# Exploring a nanobody interface with a winged helix-turn-helix protein

The target was a bacterial winged helix-turn-helix domain-containing protein.

Target sequence: MSQDIGEVAGNIWHALDEKKELPISQISKMIKAKDAITYQGLGWLAREGKLCYRTEGRRTFISLNEPALLGRPVKA

Starting nanobody, numbered sequentially along the chain: DVQLQESGGGLVQAGGSLRLSCAASGSIDSFFAMGWWRQAPGKEREFVARITSNGRTLLADSVKGRFTISIDSAENTLALQMNRLKPEDTAVYYCFALGSSDYWGQGTQVTVSS

Predicted structure:
Amino acid sequence: MSQDIGEVAGNIWHALDEKKELPISQISKMIKAKDAITYQGLGWLAREGKLCYRTEGRRTFISLNEPALLGRPVKA
Amino acid sequence: DVQLQESGGGLVQAGGSLRLSCAASGSIDSFFAMGWWRQAPGKEREFVARITSNGRTLLADSVKGRFTISIDSAENTLALQMNRLKPEDTAVYYCFALGSSDYWGQGTQVTVSS
């Protein structure tokens, strides 16, 4: 069964919401998707401004920022 | 395009209850999460509660044990049950939806008199 980018982006969002932070290298396995479409889904979330990145040595960790988790606040 | 419409706000005495509803013009099943923020006069917006499309909930500490959030997928509505209301719960409550795009409602006023 093929997956589209929107479905994959949703699966990534849910995995990050549940796990809080994941190494980028583990995301495709976590959501049971091929690497190529996983990076496309990450690109979608990144273009929407939903991701935070943390580097520790040679590893990169991904998390959702607060607006992506709790809703984008409307500025007063 | 999705539009969100809140209902159920009003005036209630402290200790009372209200149930807010949020209706979406599009399919709620396409969202990652839905929830509520609120804003009291002269204050910054405050997160209230959120529920994901797979049923995980998150509530602000100030409302835990008093508020319950739910989605009725058959009715395409988000609900916020607010019990044991306090004057500090007085605010405009805004429904939001997170997904491929993010959406906000127009707000509904909740006023809790002492």

All structures and outcomes here reflect a prediction model's view of the interface, not laboratory measurements.

## 1. T52N and L98F

Together, T52N in CDR2 and L98F in CDR3 were predicted to be damaging. In the starting design, T52 rested against target W13 and L98 against target G71. The variant could not be placed reliably on the target, so neither change could be singled out, and both were dropped.

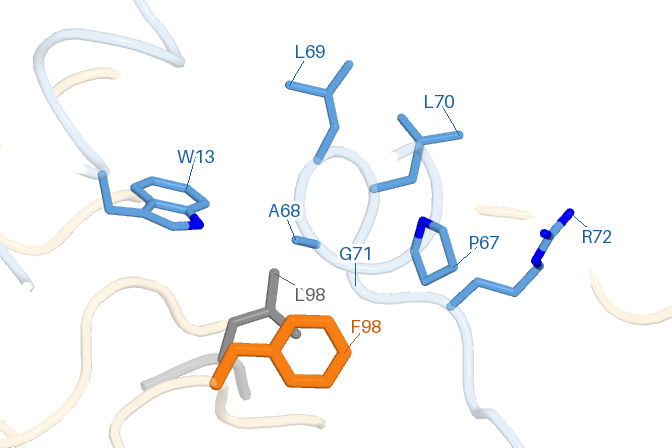
L98F among target W13 and P67 to R72, with the old side chain gray, the new one orange and target residues blue. Here and below, any dashes link polar atoms that lie close in one sampled model; the text goes by what most predictions agree on, which may be fewer bonds.

## 2. F96E

The CDR3 change F96E was computed to be unfavorable. F96 had covered target loop residues L70 and G71, whereas glutamate only grazed target L69. Binder W37 and R50 lost their hydrogen bonds to the target backbone, and L98 lost its packing on target G71. A charged group probably suited this nonpolar patch poorly.

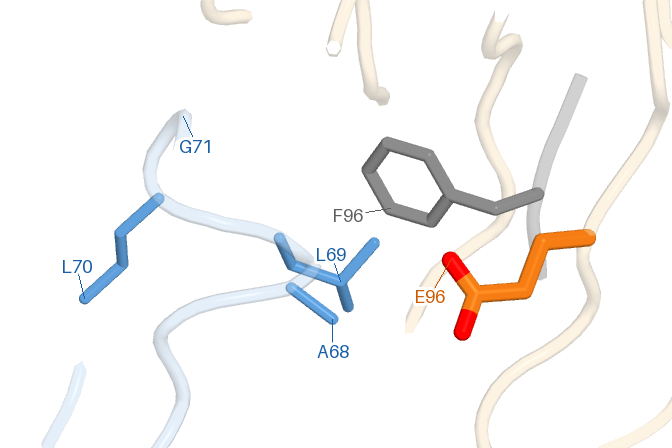
F96E beside target A68, L69, L70 and G71.

## 3. G99D

With G99D in CDR3, the nanobody was predicted to bind more weakly. The glycine backbone had formed a hydrogen bond to target K50. Aspartate kept only a faint contact with that lysine despite its opposite charge, and binder A33 stopped packing against target W13.

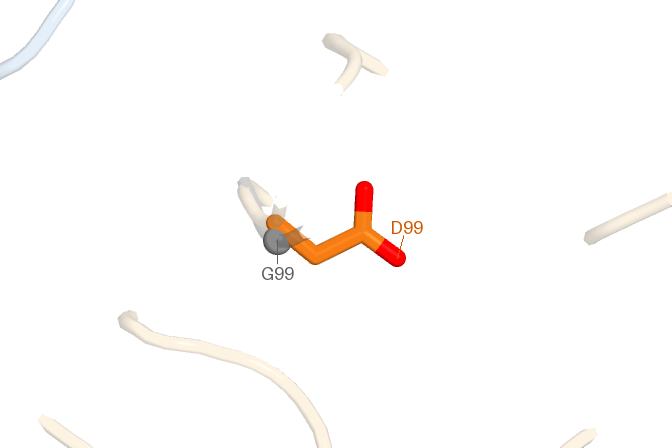
G99D, with no target residue near enough to be drawn.

## 4. R56S and L98E

Combining R56S in CDR2 with L98E in CDR3 was predicted to be severely damaging. R56 had formed a salt bridge with target D17, packed against D17 and E18, and hydrogen-bonded to the H14 backbone, while L98 had contacted target G71. No dependable binding arrangement emerged. Losing the arginine, putting a charge at position 98, or both could have been responsible.

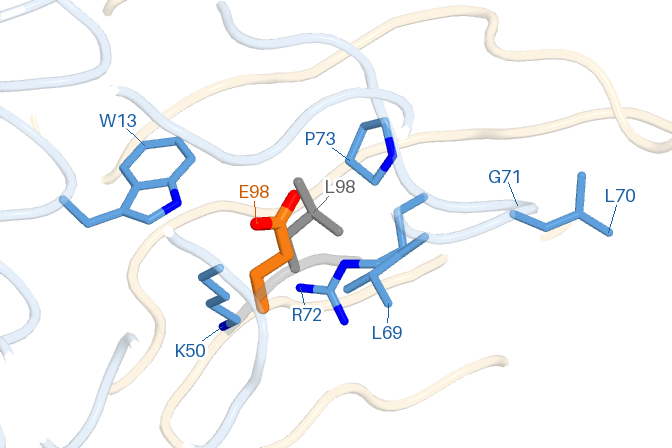
L98E with target W13, K50 and L69 to P73.

## 5. L98F

On its own, L98F was computed to be unfavorable, leaving the starting design ahead. The ring kept leucine's contact with target G71 and also reached W13 and A68. However, binder A33 lost its packing on target W13, and binder R50 its hydrogen bond to the target L69 backbone. The bulkier side chain may have gained contacts by displacing its neighbors.

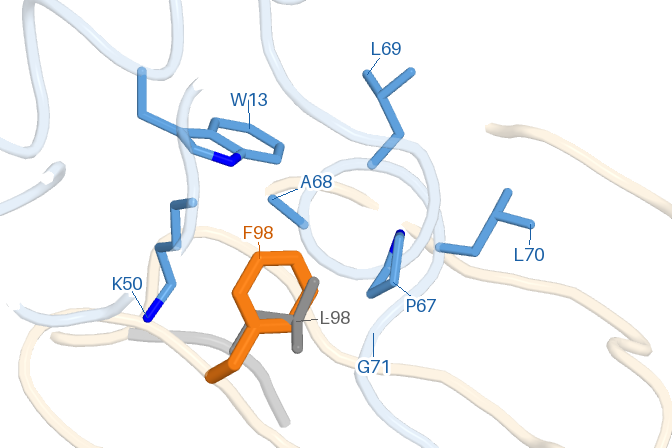
L98F with target W13, K50 and P67 to G71.

## 6. N54L

N54L in CDR2 was predicted to be tolerated, with no clear gain. Asparagine had only brushed target H14, and leucine packed against it. This closer contact with the helix was evidently worth little alone, and the change was not kept.

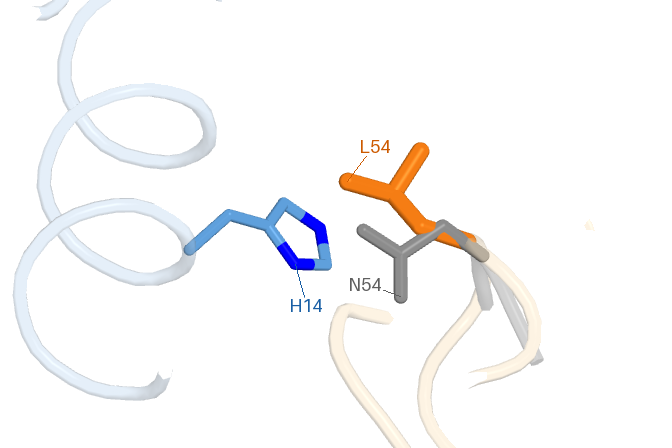
N54L next to target H14.

## 7. L98I

The L98I variant was predicted to bind more tightly and became the best design so far. Isoleucine retained the contact with target G71 and added packing on W13, while binder S100 gained a backbone hydrogen bond to target W44. Isoleucine is the same size as leucine but branches closer to the backbone, which may have let it span helix and loop without the crowding suspected for phenylalanine.

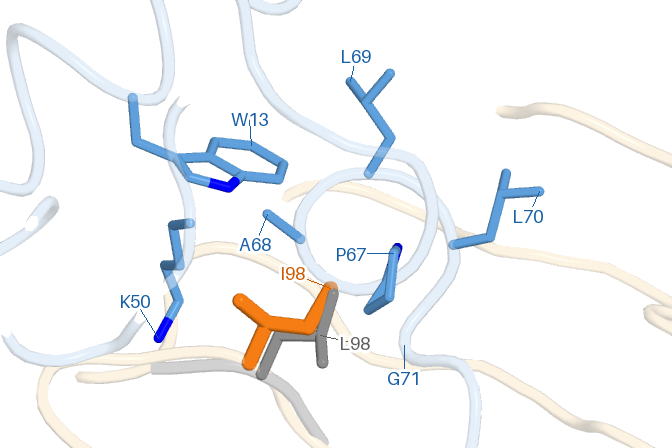
L98I among target W13, K50 and P67 to G71.

## 8. S101L

Added to the design carrying I98, the CDR3 change S101L was computed to be neutral. Serine and leucine both made only a glancing contact with target E48, suggesting that a larger nonpolar side chain had little to cover here. S101 was retained.

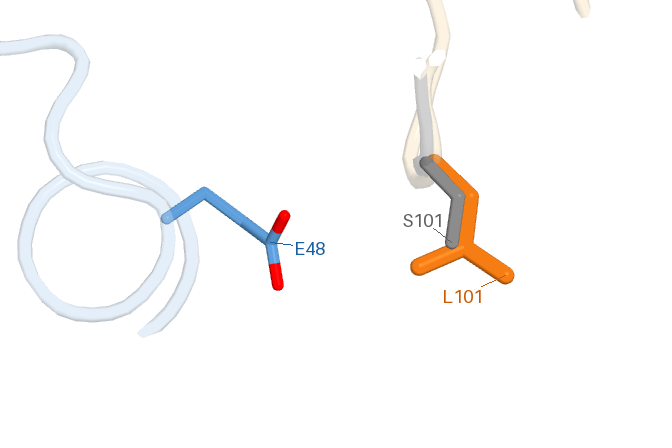
S101L near target E48.

## 9. F32N and R56N

A variant with F32N in CDR1 and R56N in CDR2 was predicted to bind far more weakly. F32 had lain against target G10 and W13, whereas N32 contacted W13 and H14. R56, though near the like-charged target K20, had supplied a salt bridge to D17 and packing on E18, and N56 held no lasting contact. Binder N54 gained a hydrogen bond to target H14, but R50 lost its bond to target L69. The cost could not be divided between the two changes.

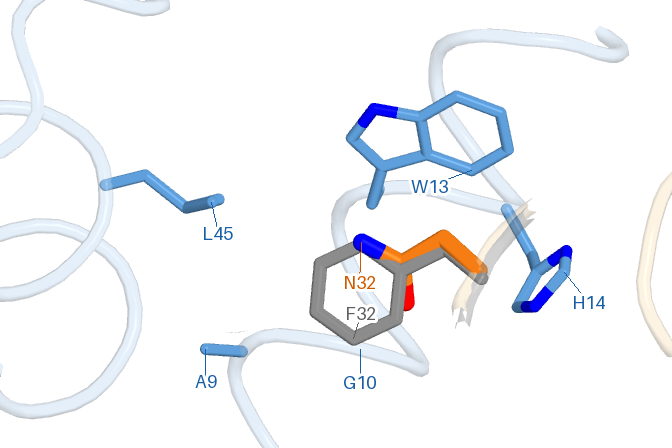
F32N with target A9, G10, W13, H14 and L45.

## 10. T52S

T52S in CDR2 was predicted to be tolerated but was not carried forward. Serine packed against target W13 as threonine had, so the threonine methyl group appeared dispensable.

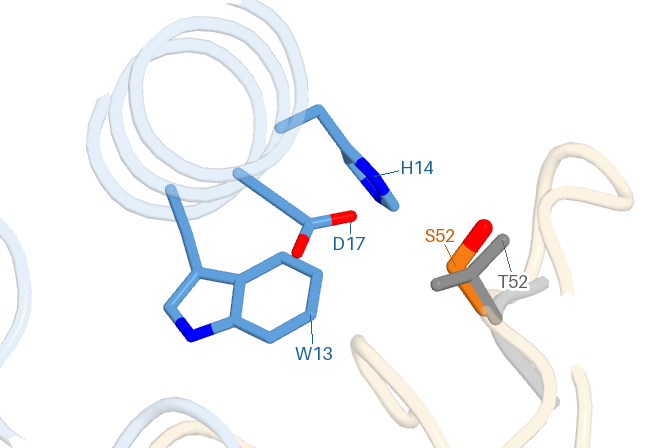
T52S beside target W13, H14 and D17.

## 11. G99R

The change G99R was computed to be strongly unfavorable. In the best design so far, G99 only skimmed target K50, and arginine did the same, while neighboring S100 lost its backbone hydrogen bond to target W44. Since aspartate had also fared poorly, the loss of glycine's small size or flexibility was a likelier shared cause than charge.

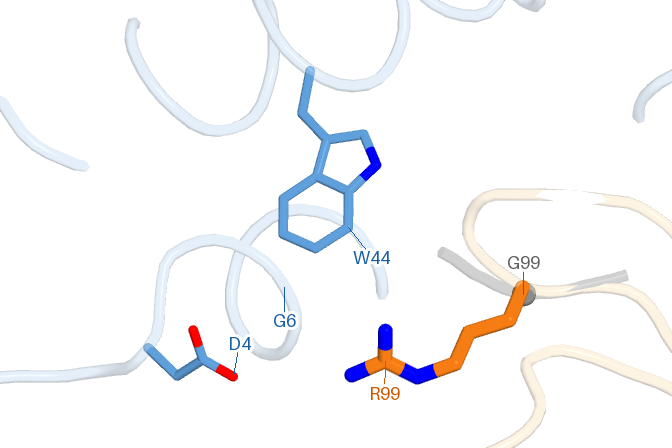
G99R with target D4, G6 and W44.

## 12. I98V

Weaker binding was predicted for I98V. Isoleucine's packing on target W13 and G71 gave way to marginal contacts with W13, K50, A68 and G71. In the binder framework, W37 gained packing on target L70, but R45 lost it on target P73. Valine has the same branching with one carbon fewer, and seemed too short to fill the space.

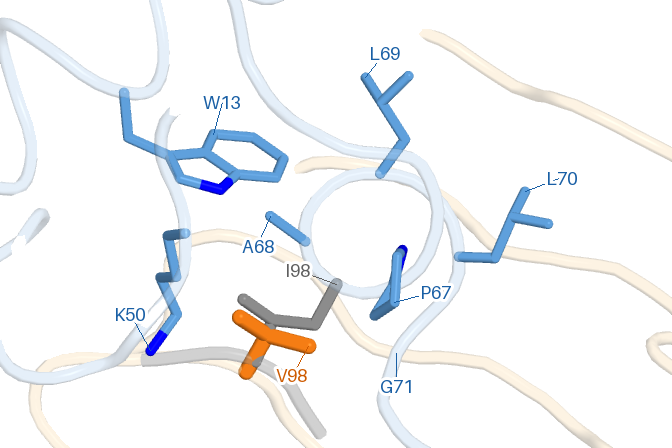
I98V among target W13, K50 and P67 to G71.

## 13. G99L

G99L was predicted to be damaging. Leucine made a backbone hydrogen bond to target K50 in place of glycine's faint contact, yet binder S100 lost its backbone bond to target W44. Acidic, basic and nonpolar replacements had now all fallen short, consistent with a loop shape that favors glycine.

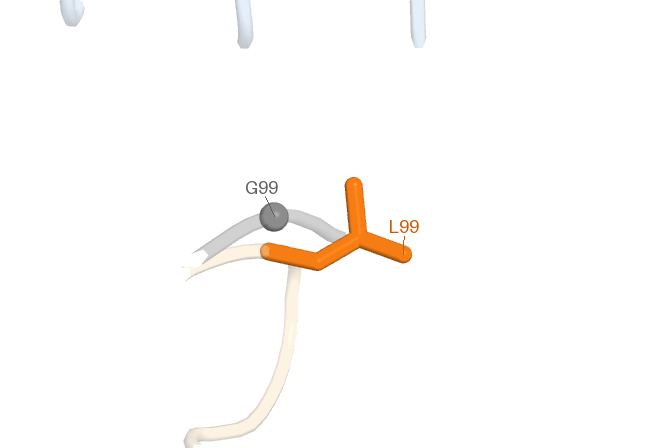
G99L, with no target residue close enough to appear.

## 14. F32Q

The single change F32Q was computed to be highly unfavorable. Glutamine kept phenylalanine's contacts with target G10 and W13 and added H14, but binder S100 lost both its packing and its backbone hydrogen bond to target W44. A glycine leaves a flat patch on a helix, and an aromatic ring probably covered G10 and the nearby tryptophan better than a flexible polar chain could.

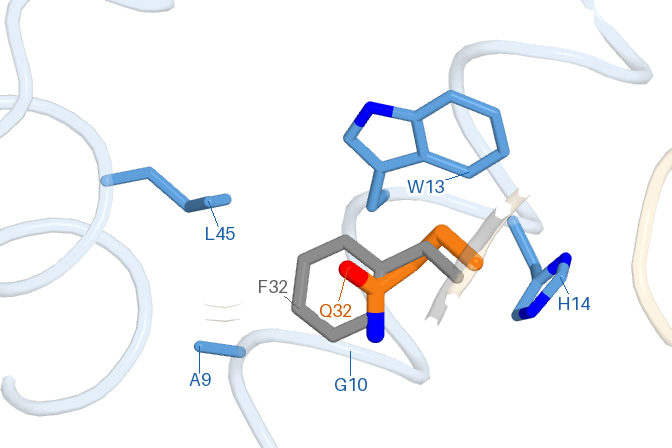
F32Q with target A9, G10, W13, H14 and L45.

## 15. N54L and L58I

Pairing N54L with L58I, both in CDR2, was predicted to be advantageous, and both joined I98 in the best design so far. Light touches became packing contacts, for L54 on target H14 and I58 on target L70. Binder R45 also gained packing on target K75. Because N54L alone had been neutral in the starting design, the gain may have come from I58 or from the combination, but L58I was never tried alone.

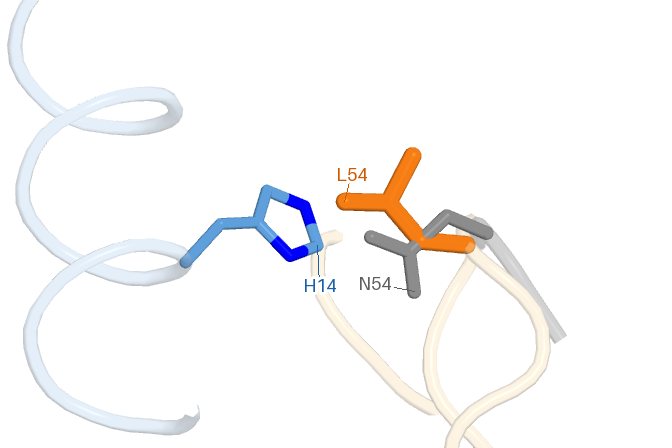
N54L beside target H14.

## 16. F96M

With F96M, the nanobody was predicted to bind more weakly. Methionine found no stable contact where the ring had covered target L70 and G71. Binder W37 also lost packing on target R72, and R45 on target K75. Taken with F96E, this suggested that the site needed the ring's broad shape as well as its nonpolar character.

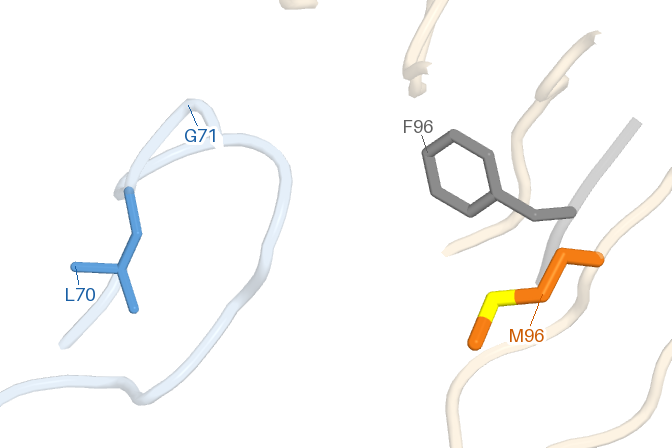
F96M next to target L70 and G71.

## 17. A33L

A33L in CDR1 was predicted to be severely damaging. Alanine's methyl group had sat against target W13, and the variant gave no trustworthy placement from which to read new contacts. Leucine was plausibly too large for the space beside the tryptophan.

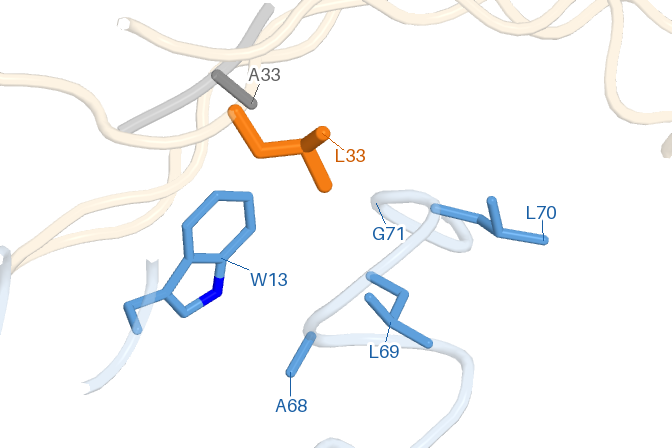
A33L laid onto the earlier design's pose, with target W13 and A68 to G71.

## 18. S100L

The CDR3 change S100L was computed to be favorable and was kept. In the best design so far, serine simply packed against target W44. Leucine held that contact, reached target G6 and formed a backbone hydrogen bond to W44. Its larger nonpolar side chain likely covered more of this surface and helped position the backbone.

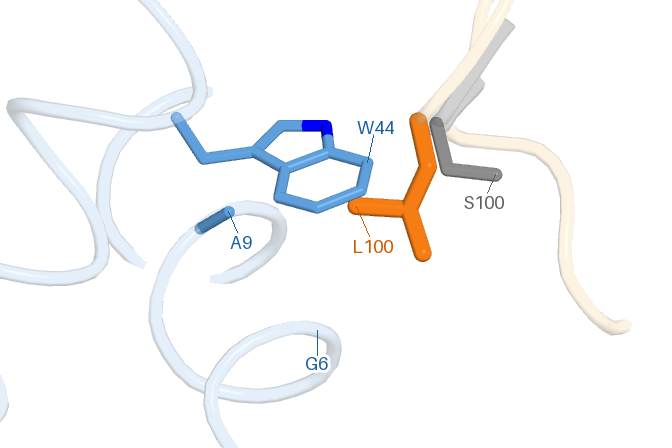
S100L with target G6, A9 and W44.

## The resulting design

The overall best design carried N54L, L58I, L98I and S100L. It was predicted to bind far more tightly than the starting nanobody, with a confidently modelled interface.

Final sequence: DVQLQESGGGLVQAGGSLRLSCAASGSIDSFFAMGWWRQAPGKEREFVARITSLGRTILADSVKGRFTISIDSAENTLALQMNRLKPEDTAVYYCFAIGLSDYWGQGTQVTVSS

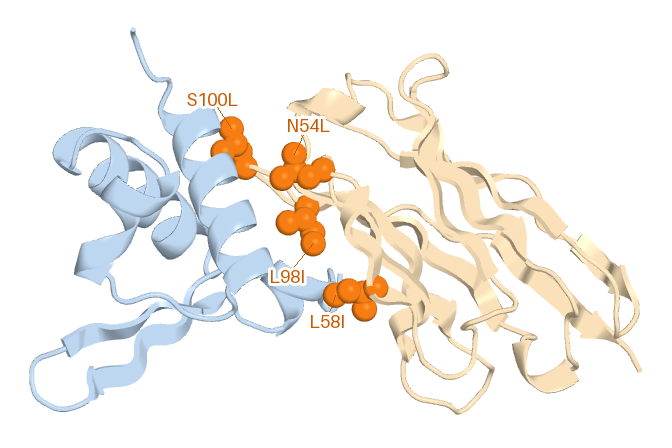
The whole final complex, with the target pale blue, the binder pale orange and side chains that differ from the start as orange spheres.

## What this target wants from a binder

The predictions favored closely fitted nonpolar side chains around target W13 and the L70–G71 stretch. On the binder, that meant aromatic rings at 32 and 96, a small alanine at 33, and isoleucine at 98 in preference to leucine, valine or phenylalanine. Threonine and serine served about equally at 52. Leucine was favored at 100, against target G6 and W44, and L54 with I58 was favored as a pair, against target H14 and L70.

Polar contacts surrounded this core in the model. Binder R50 and R56 formed salt bridges with target D17, binder D102 paired with target K50, and binder S53 hydrogen-bonded to target H14. Framework residues W37, R45, F47 and W104 held the target from L70 to V74. Of these binder residues only R56 was varied, always with a second change, and both variants were predicted to be severely damaging.

The predictions argued against replacing binder G99, enlarging A33, or giving up either ring at 32 and 96. Extra contacts alone were a poor guide, as several unfavorable variants gained one locally while losing others elsewhere in the interface.